The target was a type II toxin-antitoxin system RelE/ParE family toxin from Nitrospirota.

Target sequence: MGWEVWLYQSVRGDSPIEAFLDDLPIKARAKCIAYLEALEEHGFELPRSFIAKLRGNIWELRPEWAGTEYRLFYVAMVGRRFVVLHAITKKSQKVKAKDIELAEARHNEILERWHHETTPPIRPRTE

Starting nanobody, numbered sequentially along the chain: EVQLVESGGGTVQPGGSLRLSCEVSGTISGINILGWDRQAPGKQRELVATITRYGRAGYADSVKGRFAISRDKDKNTVYLEMNNLKPEDTAVYYCDVYSLDIRTGRDTHSWGQGTQVTVSS

Predicted starting complex, target first:
């Protein structure tokens, strides 16, 4: 039984993760998407070179292309869903605290918006 | 070992269309990305289009809106529909596959022998 991958969606209906992916070089974008597909298939069974736990409930997916490292931060939620909260191009050896904090803030925002009748707090990764 | 065989190349007039096909044989496992590259005489090989396992496509700016990549998951076949062809699209087109073995972390990148596309007035 696989997982579903969903993306954080702002109150205005925008997805910062989709914007991030659309701005990447074509092969880097393809690599990030393929990693998300692997997350859907394997979940927590992916090796440590692919995923790592950061703090609290926040995990990172670790795609790499041509020496450039990317990080997609996600959380597991009810219904066998992973929700991608934030995405970065990693510019140093360490993930910055501000990026983990943004992921945590978006997770809390999703929880606060979960039962609203307006714009849903998450959208499916695929069409 | 993966083998790739391209077909569907040819000569067309500017504004014309072609559909390339690529049959991929052998085992594709793990993380995989299929796609098309091209190489014009005297130029570096360049990426044209990519497609993921679930059909998410990506395109080079030079072909966006004119080319469409697709795959048939049942037959391991990749297609490139090329519309409104221009002389600068003239090149040998290569089907390719990138695979990353989840268990070992080992990757491979394979290309076919290519198919010639010529756009001439």
């Amino acid at each position: 039984m696989g997982w579903e991958v969903w993306l954080y969606q702002s109150v205005r209906g925008d997805s910062p993760i989709e914007a991030f992916l659309d701005d990447l070089p074509i092969k880097a974008r393809a690599k990030c998407i393929a990693y998300l597909e692997a997350l859907e298939e394997h979940g927590f069974e992916l090796p440590r070179s692919f995923i790592a736990k950061l703090r609290g409930n926040i995990w990172e997916l670790r795609p790499e292309w041509a020496g450039t490292e990317y990080r997609l931060f996600y959380v597991a939620m009810v219904g066998r869903r992973f929700v991608v909260l934030h995405a970065i191009t990693k510019k140093s050896q360490k993930v910055k605290a501000k990026d983990i904090e943004l992921a945590e803030a978006r997770h809390n925002e999703i929880l606060e918006r979960w039962h609203h009748e307006t714009t849903p707090p998450i959208r499916p990764r695929t069409e | 070992e993966v083998q790739l065989v391209e077909s569907g190349g040819g000569t067309v007039q500017p504004g014309g269309s072609l559909r390339l096909s690529c049959e991929v044989s052998g085992t594709i496992s793990g993380i995989n990305i299929l796609g098309w590259d091209r190489q014009a005489p005297g130029k570096q090989r360049e990426l044209v289009a990519t497609i993921t396992r679930y059909g998410r496509a990506g395109y080079a700016d030079s072909v966006k809106g004119r080319f469409a990549i697709s795959r048939d998951k049942d037959k391991n076949t990749v297609y490139l529909e090329m519309n409104n062809l221009k002389p600068e699209d003239t090149a040998v087109y290569y089907c390719d596959v990138y695979s990353l073995d989840i268990r070992t972390g080992r990757d491979t990148h394979s290309w076919g022998q290519g198919t010639q596309v010529t756009v001439s007035s």

Every structure and binding effect described here came from computational prediction, not from measurement.

The first design combined G58L in CDR2 with I102V in CDR3 and gave a predicted gain. The nanobody's Gly58 had only grazed the target's Ile26 and Arg29, whereas leucine packed against both and reached Ala30. Val102 kept the target's His42 and Leu46 but lost Pro47 and Phe50, and the nanobody's Asp107 formed a salt bridge to target Lys31. Filling the space at 58 seemed the likelier benefit, though the replacements were not separated. This design became the template.

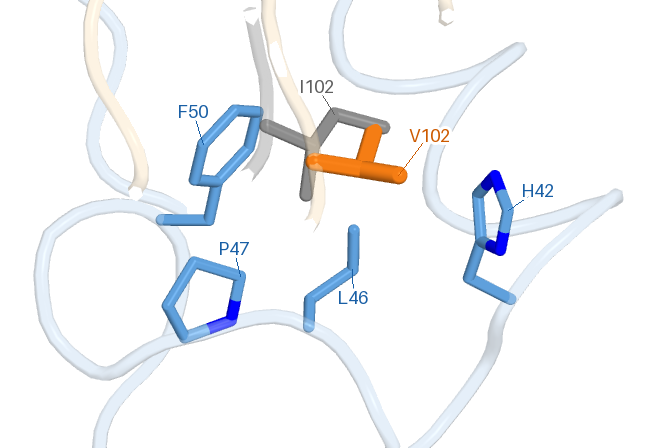
I102V near His42, Leu46, Pro47 and Phe50, with the old side chain in gray, the new one in orange and target residues in blue. Here and below, any dashes link polar atoms that lie close in one sampled model; the discussion ignores those that don't recur across predictions.

I33W in CDR1 and Y54H in CDR2 were together predicted to be tolerated, so the template stayed. Tryptophan kept the contact with the target's Ala30 and traded Ala34 for Lys27 and Trp65. His54 still lay against target Glu37 but lacked the tyrosine's hydrogen bond to Glu41. With other contacts shifting nearby, gains and losses may have cancelled.

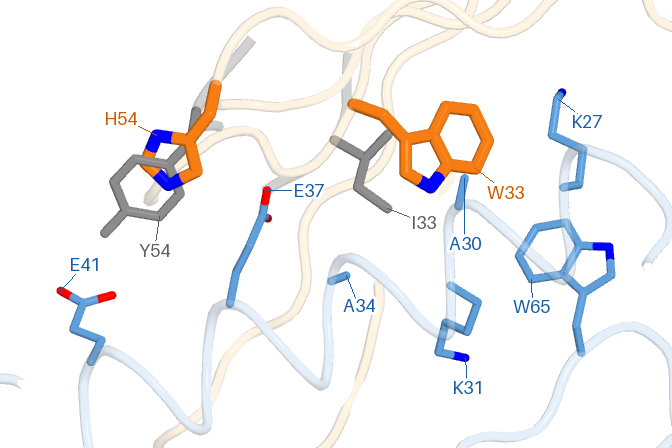
I33W and Y54H with target Lys27, Ala30, Lys31, Ala34, Glu37, Glu41 and Trp65.

Pairing R56G in CDR2 with G105P in CDR3 produced a large predicted loss, and both were dropped. Arg56 had rested on the target's Ile33, while Gly105 had skimmed the target loop at Pro47, Ser49 and Phe50. The variant could not be placed on the target reliably. Glycine removes a packing side chain and proline restricts the backbone, so either could have been responsible.

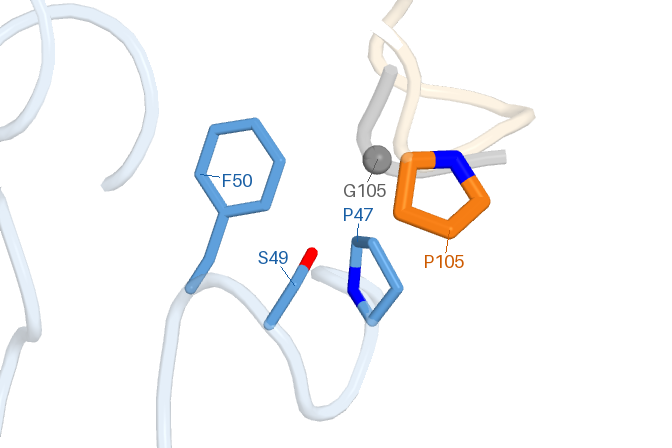
G105P laid onto the earlier design's pose, beside target Pro47, Ser49 and Phe50.

R53Y, in CDR2, was predicted to be strongly advantageous and gave a new template. Arg53 had formed a salt bridge with the target's Glu41. Tyrosine gave that up, but backbone hydrogen bonds to target Glu37 appeared at both 53 and 54, and the nanobody's Ile31 and Ile33 picked up packing on target Glu37 and Lys31, respectively. The loop probably sat better against the helix, which would explain how losing a charge pair could accompany a gain.

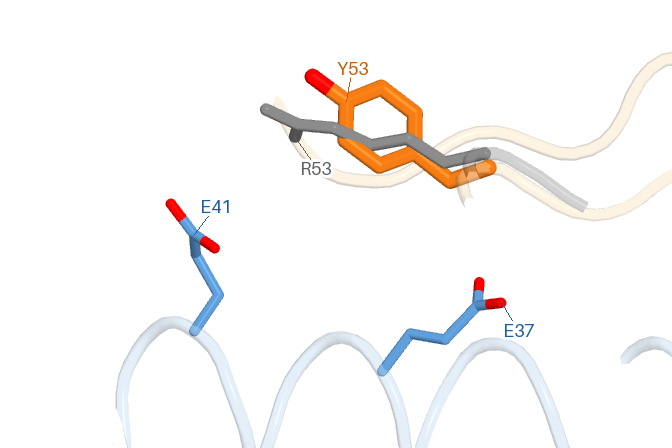
R53Y beside target Glu37 and Glu41.

With Y53F the prediction hardly moved, and the template kept tyrosine. Phenylalanine preserved the backbone hydrogen bond to the target's Glu37. Since the two residues differ only by a hydroxyl, that group appeared to contribute little.

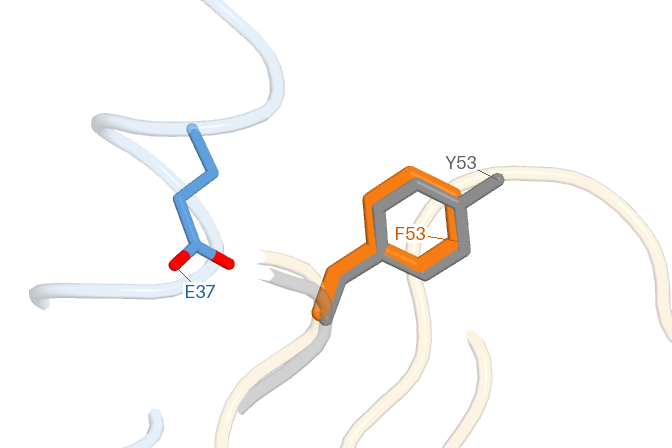
Y53F next to target Glu37.

L58G with V102I restored the starting residues at both positions and was predicted to be damaging, so neither was kept. Glycine lost the target's Ala30 and was left only brushing Ile26 and Arg29. Ile102 met the same target residues that valine did in this template: His42, Leu46 and Phe50. That pointed to the missing leucine as the probable cause.

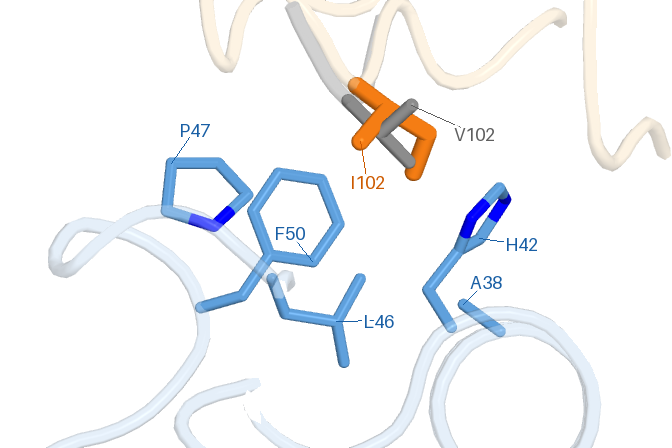
V102I among target Ala38, His42, Leu46, Pro47 and Phe50.

A predicted loss followed from G105A, and glycine stayed. In the template, Gly105 made a backbone hydrogen bond to the target's Ser49; alanine packed on Pro47 instead. This part of CDR3 may need glycine's small size or backbone freedom, which would also fit the earlier result with proline.

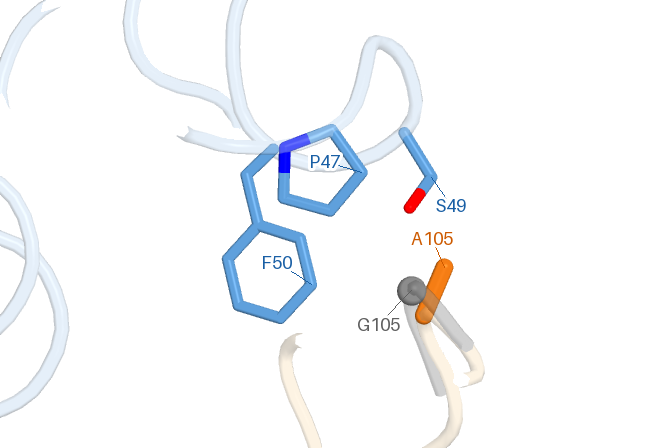
G105A beside target Pro47, Ser49 and Phe50.

L58N was predicted to be severely damaging and was discarded. Leucine had covered the target's Ile26, Arg29 and Ala30, but with asparagine no dependable binding pose emerged. The two are similar in size, so the likely problem was a polar amide facing a patch made largely of hydrocarbon.

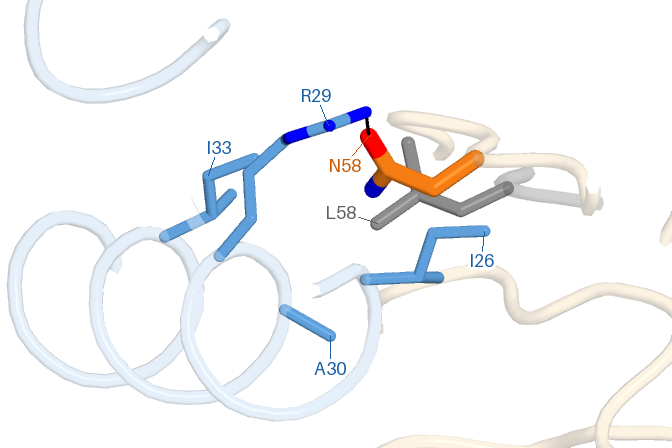
L58N with target Ile26, Arg29, Ala30 and Ile33.

Y54L came out as tolerated in the prediction, leaving the template unchanged. Leucine retained both the packing and the backbone hydrogen bond to the target's Glu37, while the tyrosine's hydrogen bond to Glu41 disappeared. Neither that bond nor the aromatic ring seemed essential.

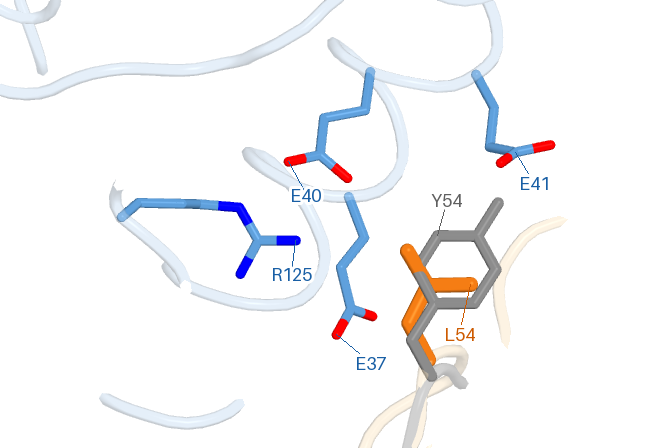
Y54L near target Glu37, Glu40, Glu41 and Arg125.

Y54R together with V102I brought a predicted gain, and both entered the template. Arginine kept the interactions with the target's Glu37 and replaced the hydrogen bond to Glu41 with salt bridges to Glu40 and Glu41. Ile102 had the same partners as valine. A positive charge suits this acidic stretch of helix, although its effect was not isolated.

The gain came despite the nanobody's Arg56 now lying near the like-charged target Arg125, and despite Gly105 losing its hydrogen bond to target Ser49. That bond alone was therefore unlikely to explain the preference for glycine.

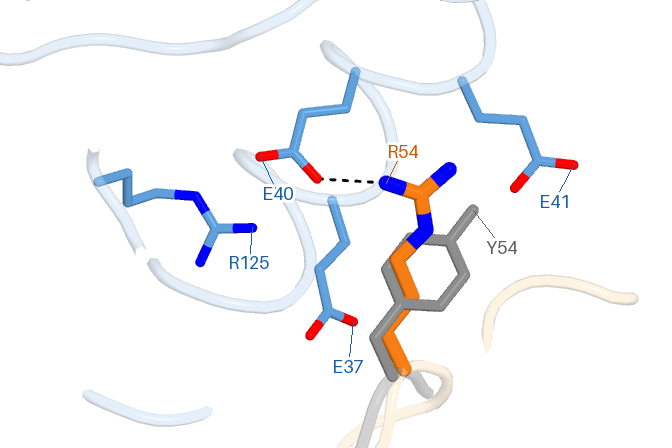
Y54R with target Glu37, Glu40, Glu41 and Arg125.

For R56Y the predicted effect was neutral, and arginine was retained. Tyrosine packed on the target's Ile33 as arginine had, without bringing a positive charge near Arg125. Removing that apparent repulsion achieved nothing evident, suggesting that it cost little.

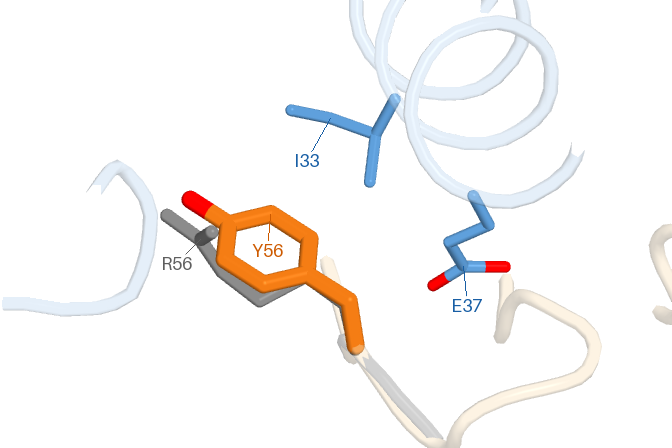
R56Y beside target Ile33 and Glu37.

I31V in CDR1 and Y59W in CDR2 were jointly predicted to be tolerated and were not carried forward. The shorter valine still reached the target's Ala38, and tryptophan, like tyrosine, made only glancing contact with target Ile26. The unchanged contacts matched the unchanged outcome.

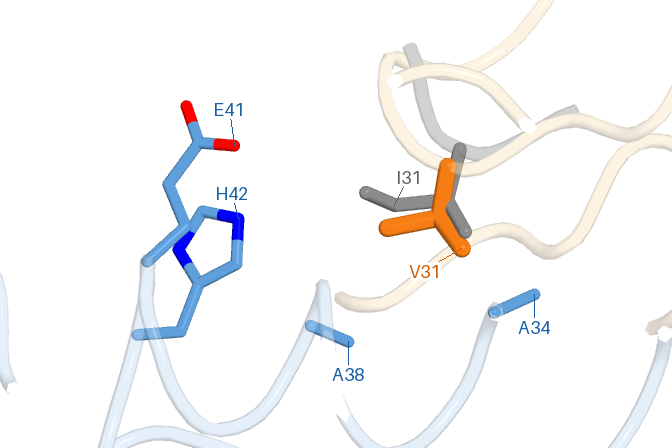
I31V near target Ala34, Ala38, Glu41 and His42.

The design with R54G and R56I showed neither a predicted gain nor a loss, so the template stood. Gly54 kept the backbone hydrogen bond to the target's Glu37 but lost the packing there and the salt bridges to Glu40 and Glu41. Ile56 stayed on target Ile33 and removed the like-charge pairing with Arg125. Meanwhile, the nanobody's Leu100 regained target Ala34, and Gly105 regained its bond to target Ser49. Either these changes compensated, or the salt bridges mattered less than they appeared to.

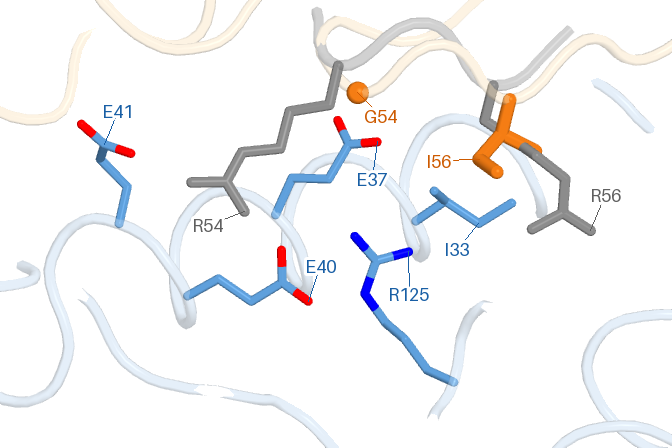
R54G and R56I with target Ile33, Glu37, Glu40, Glu41 and Arg125.

L58H led to a large predicted loss and was set aside. In this template, leucine packed on the target's Ile26, Arg29, Ala30 and Ile33. Histidine held on to Arg29 alone and hydrogen-bonded to Glu127 at the target's C-terminus. As with asparagine, a polar side chain seemed a poor substitute for the nonpolar packing.

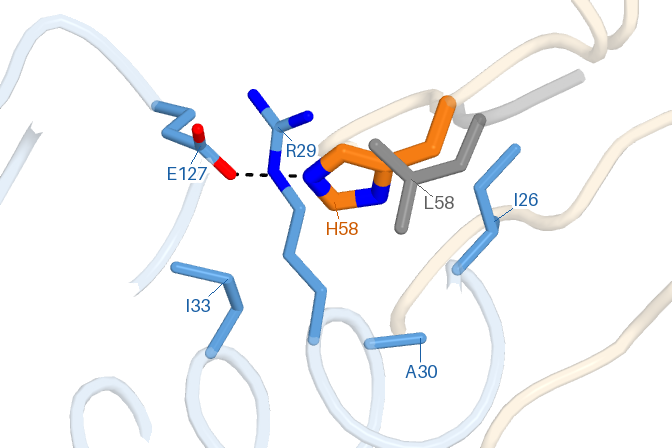
L58H among target Ile26, Arg29, Ala30, Ile33 and Glu127.

Y59F was predicted to be tolerated, and tyrosine remained. Both rings only grazed the target's Ile26. Together with the tryptophan result, this suggested that position 59 was peripheral and indifferent to which aromatic residue it held.

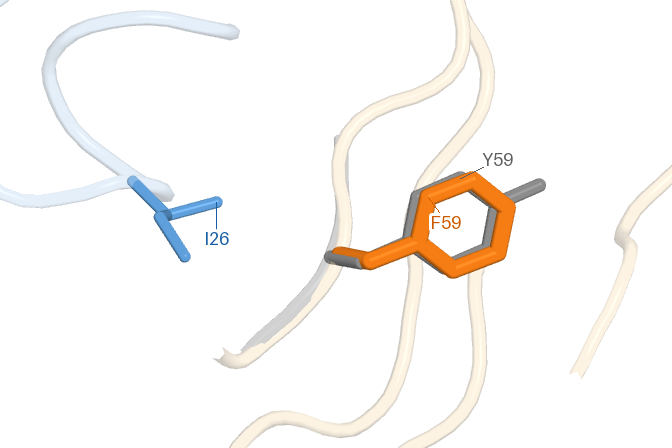
Y59F beside target Ile26.

The prediction for L58Y was damaging, though less so than for histidine or asparagine, and leucine stayed. Tyrosine preserved packing on the target's Ile26, Arg29 and Ala30 but lost Ile33, and the nanobody's Arg54 ended up near the like-charged target Arg125. The ring probably supplied some of the needed nonpolar surface while fitting less well than a branched aliphatic chain.

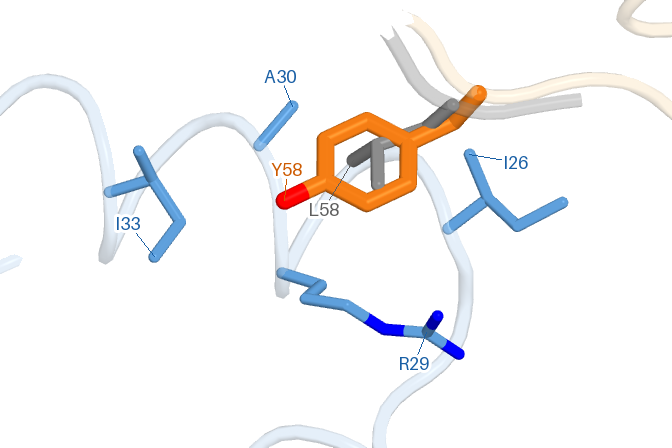
L58Y with target Ile26, Arg29, Ala30 and Ile33.

The best design overall was thus the template carrying R53Y, Y54R and G58L, with position 102 back at its original isoleucine. It showed a large predicted gain over the starting nanobody and had a confidently modelled interface.

Final sequence: EVQLVESGGGTVQPGGSLRLSCEVSGTISGINILGWDRQAPGKQRELVATITYRGRALYADSVKGRFAISRDKDKNTVYLEMNNLKPEDTAVYYCDVYSLDIRTGRDTHSWGQGTQVTVSS

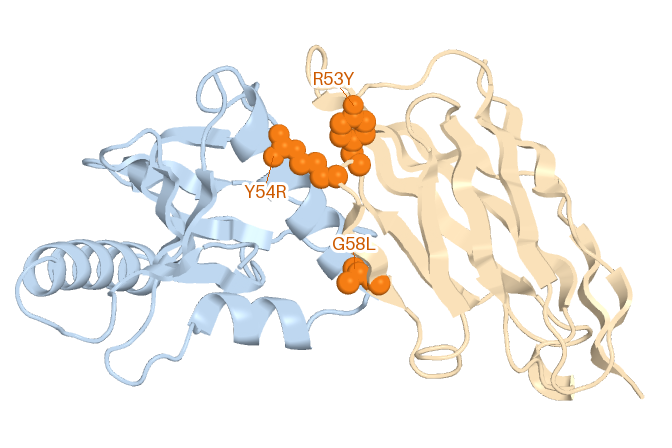
The final complex, with the target in pale blue, the nanobody in pale orange and side chains that differ from the start as orange spheres.

For this target, the predictions favored above all a well-fitting aliphatic side chain at nanobody position 58, where leucine covered target Ile26, Arg29, Ala30 and Ile33. They also favored tyrosine or phenylalanine over arginine at 53, apparently through the seating of CDR2 against target Glu37. Arginine at 54 complemented target Glu40 and Glu41, but the case for it was weaker, since its gain was shared with another replacement and a glycine-containing design did about as well. Arginine, tyrosine and isoleucine at 56 all served to cover target Ile33.

In CDR3, the modelled interface used isoleucine or valine at 102 against target His42, Leu46 and Phe50, and preferred glycine at 105. Further nonpolar packing along the target helices came from the nanobody's Ile31, Ile33, Leu47 and Leu100. Its Asp37 paired with target Lys27, and its Tyr98 and Asp107 engaged target Lys31, although none of those three was varied. The choices to avoid, according to the predictions, were asparagine or histidine at 58, to a lesser degree tyrosine and probably glycine there, alanine at 105, and the combination of Gly56 with Pro105.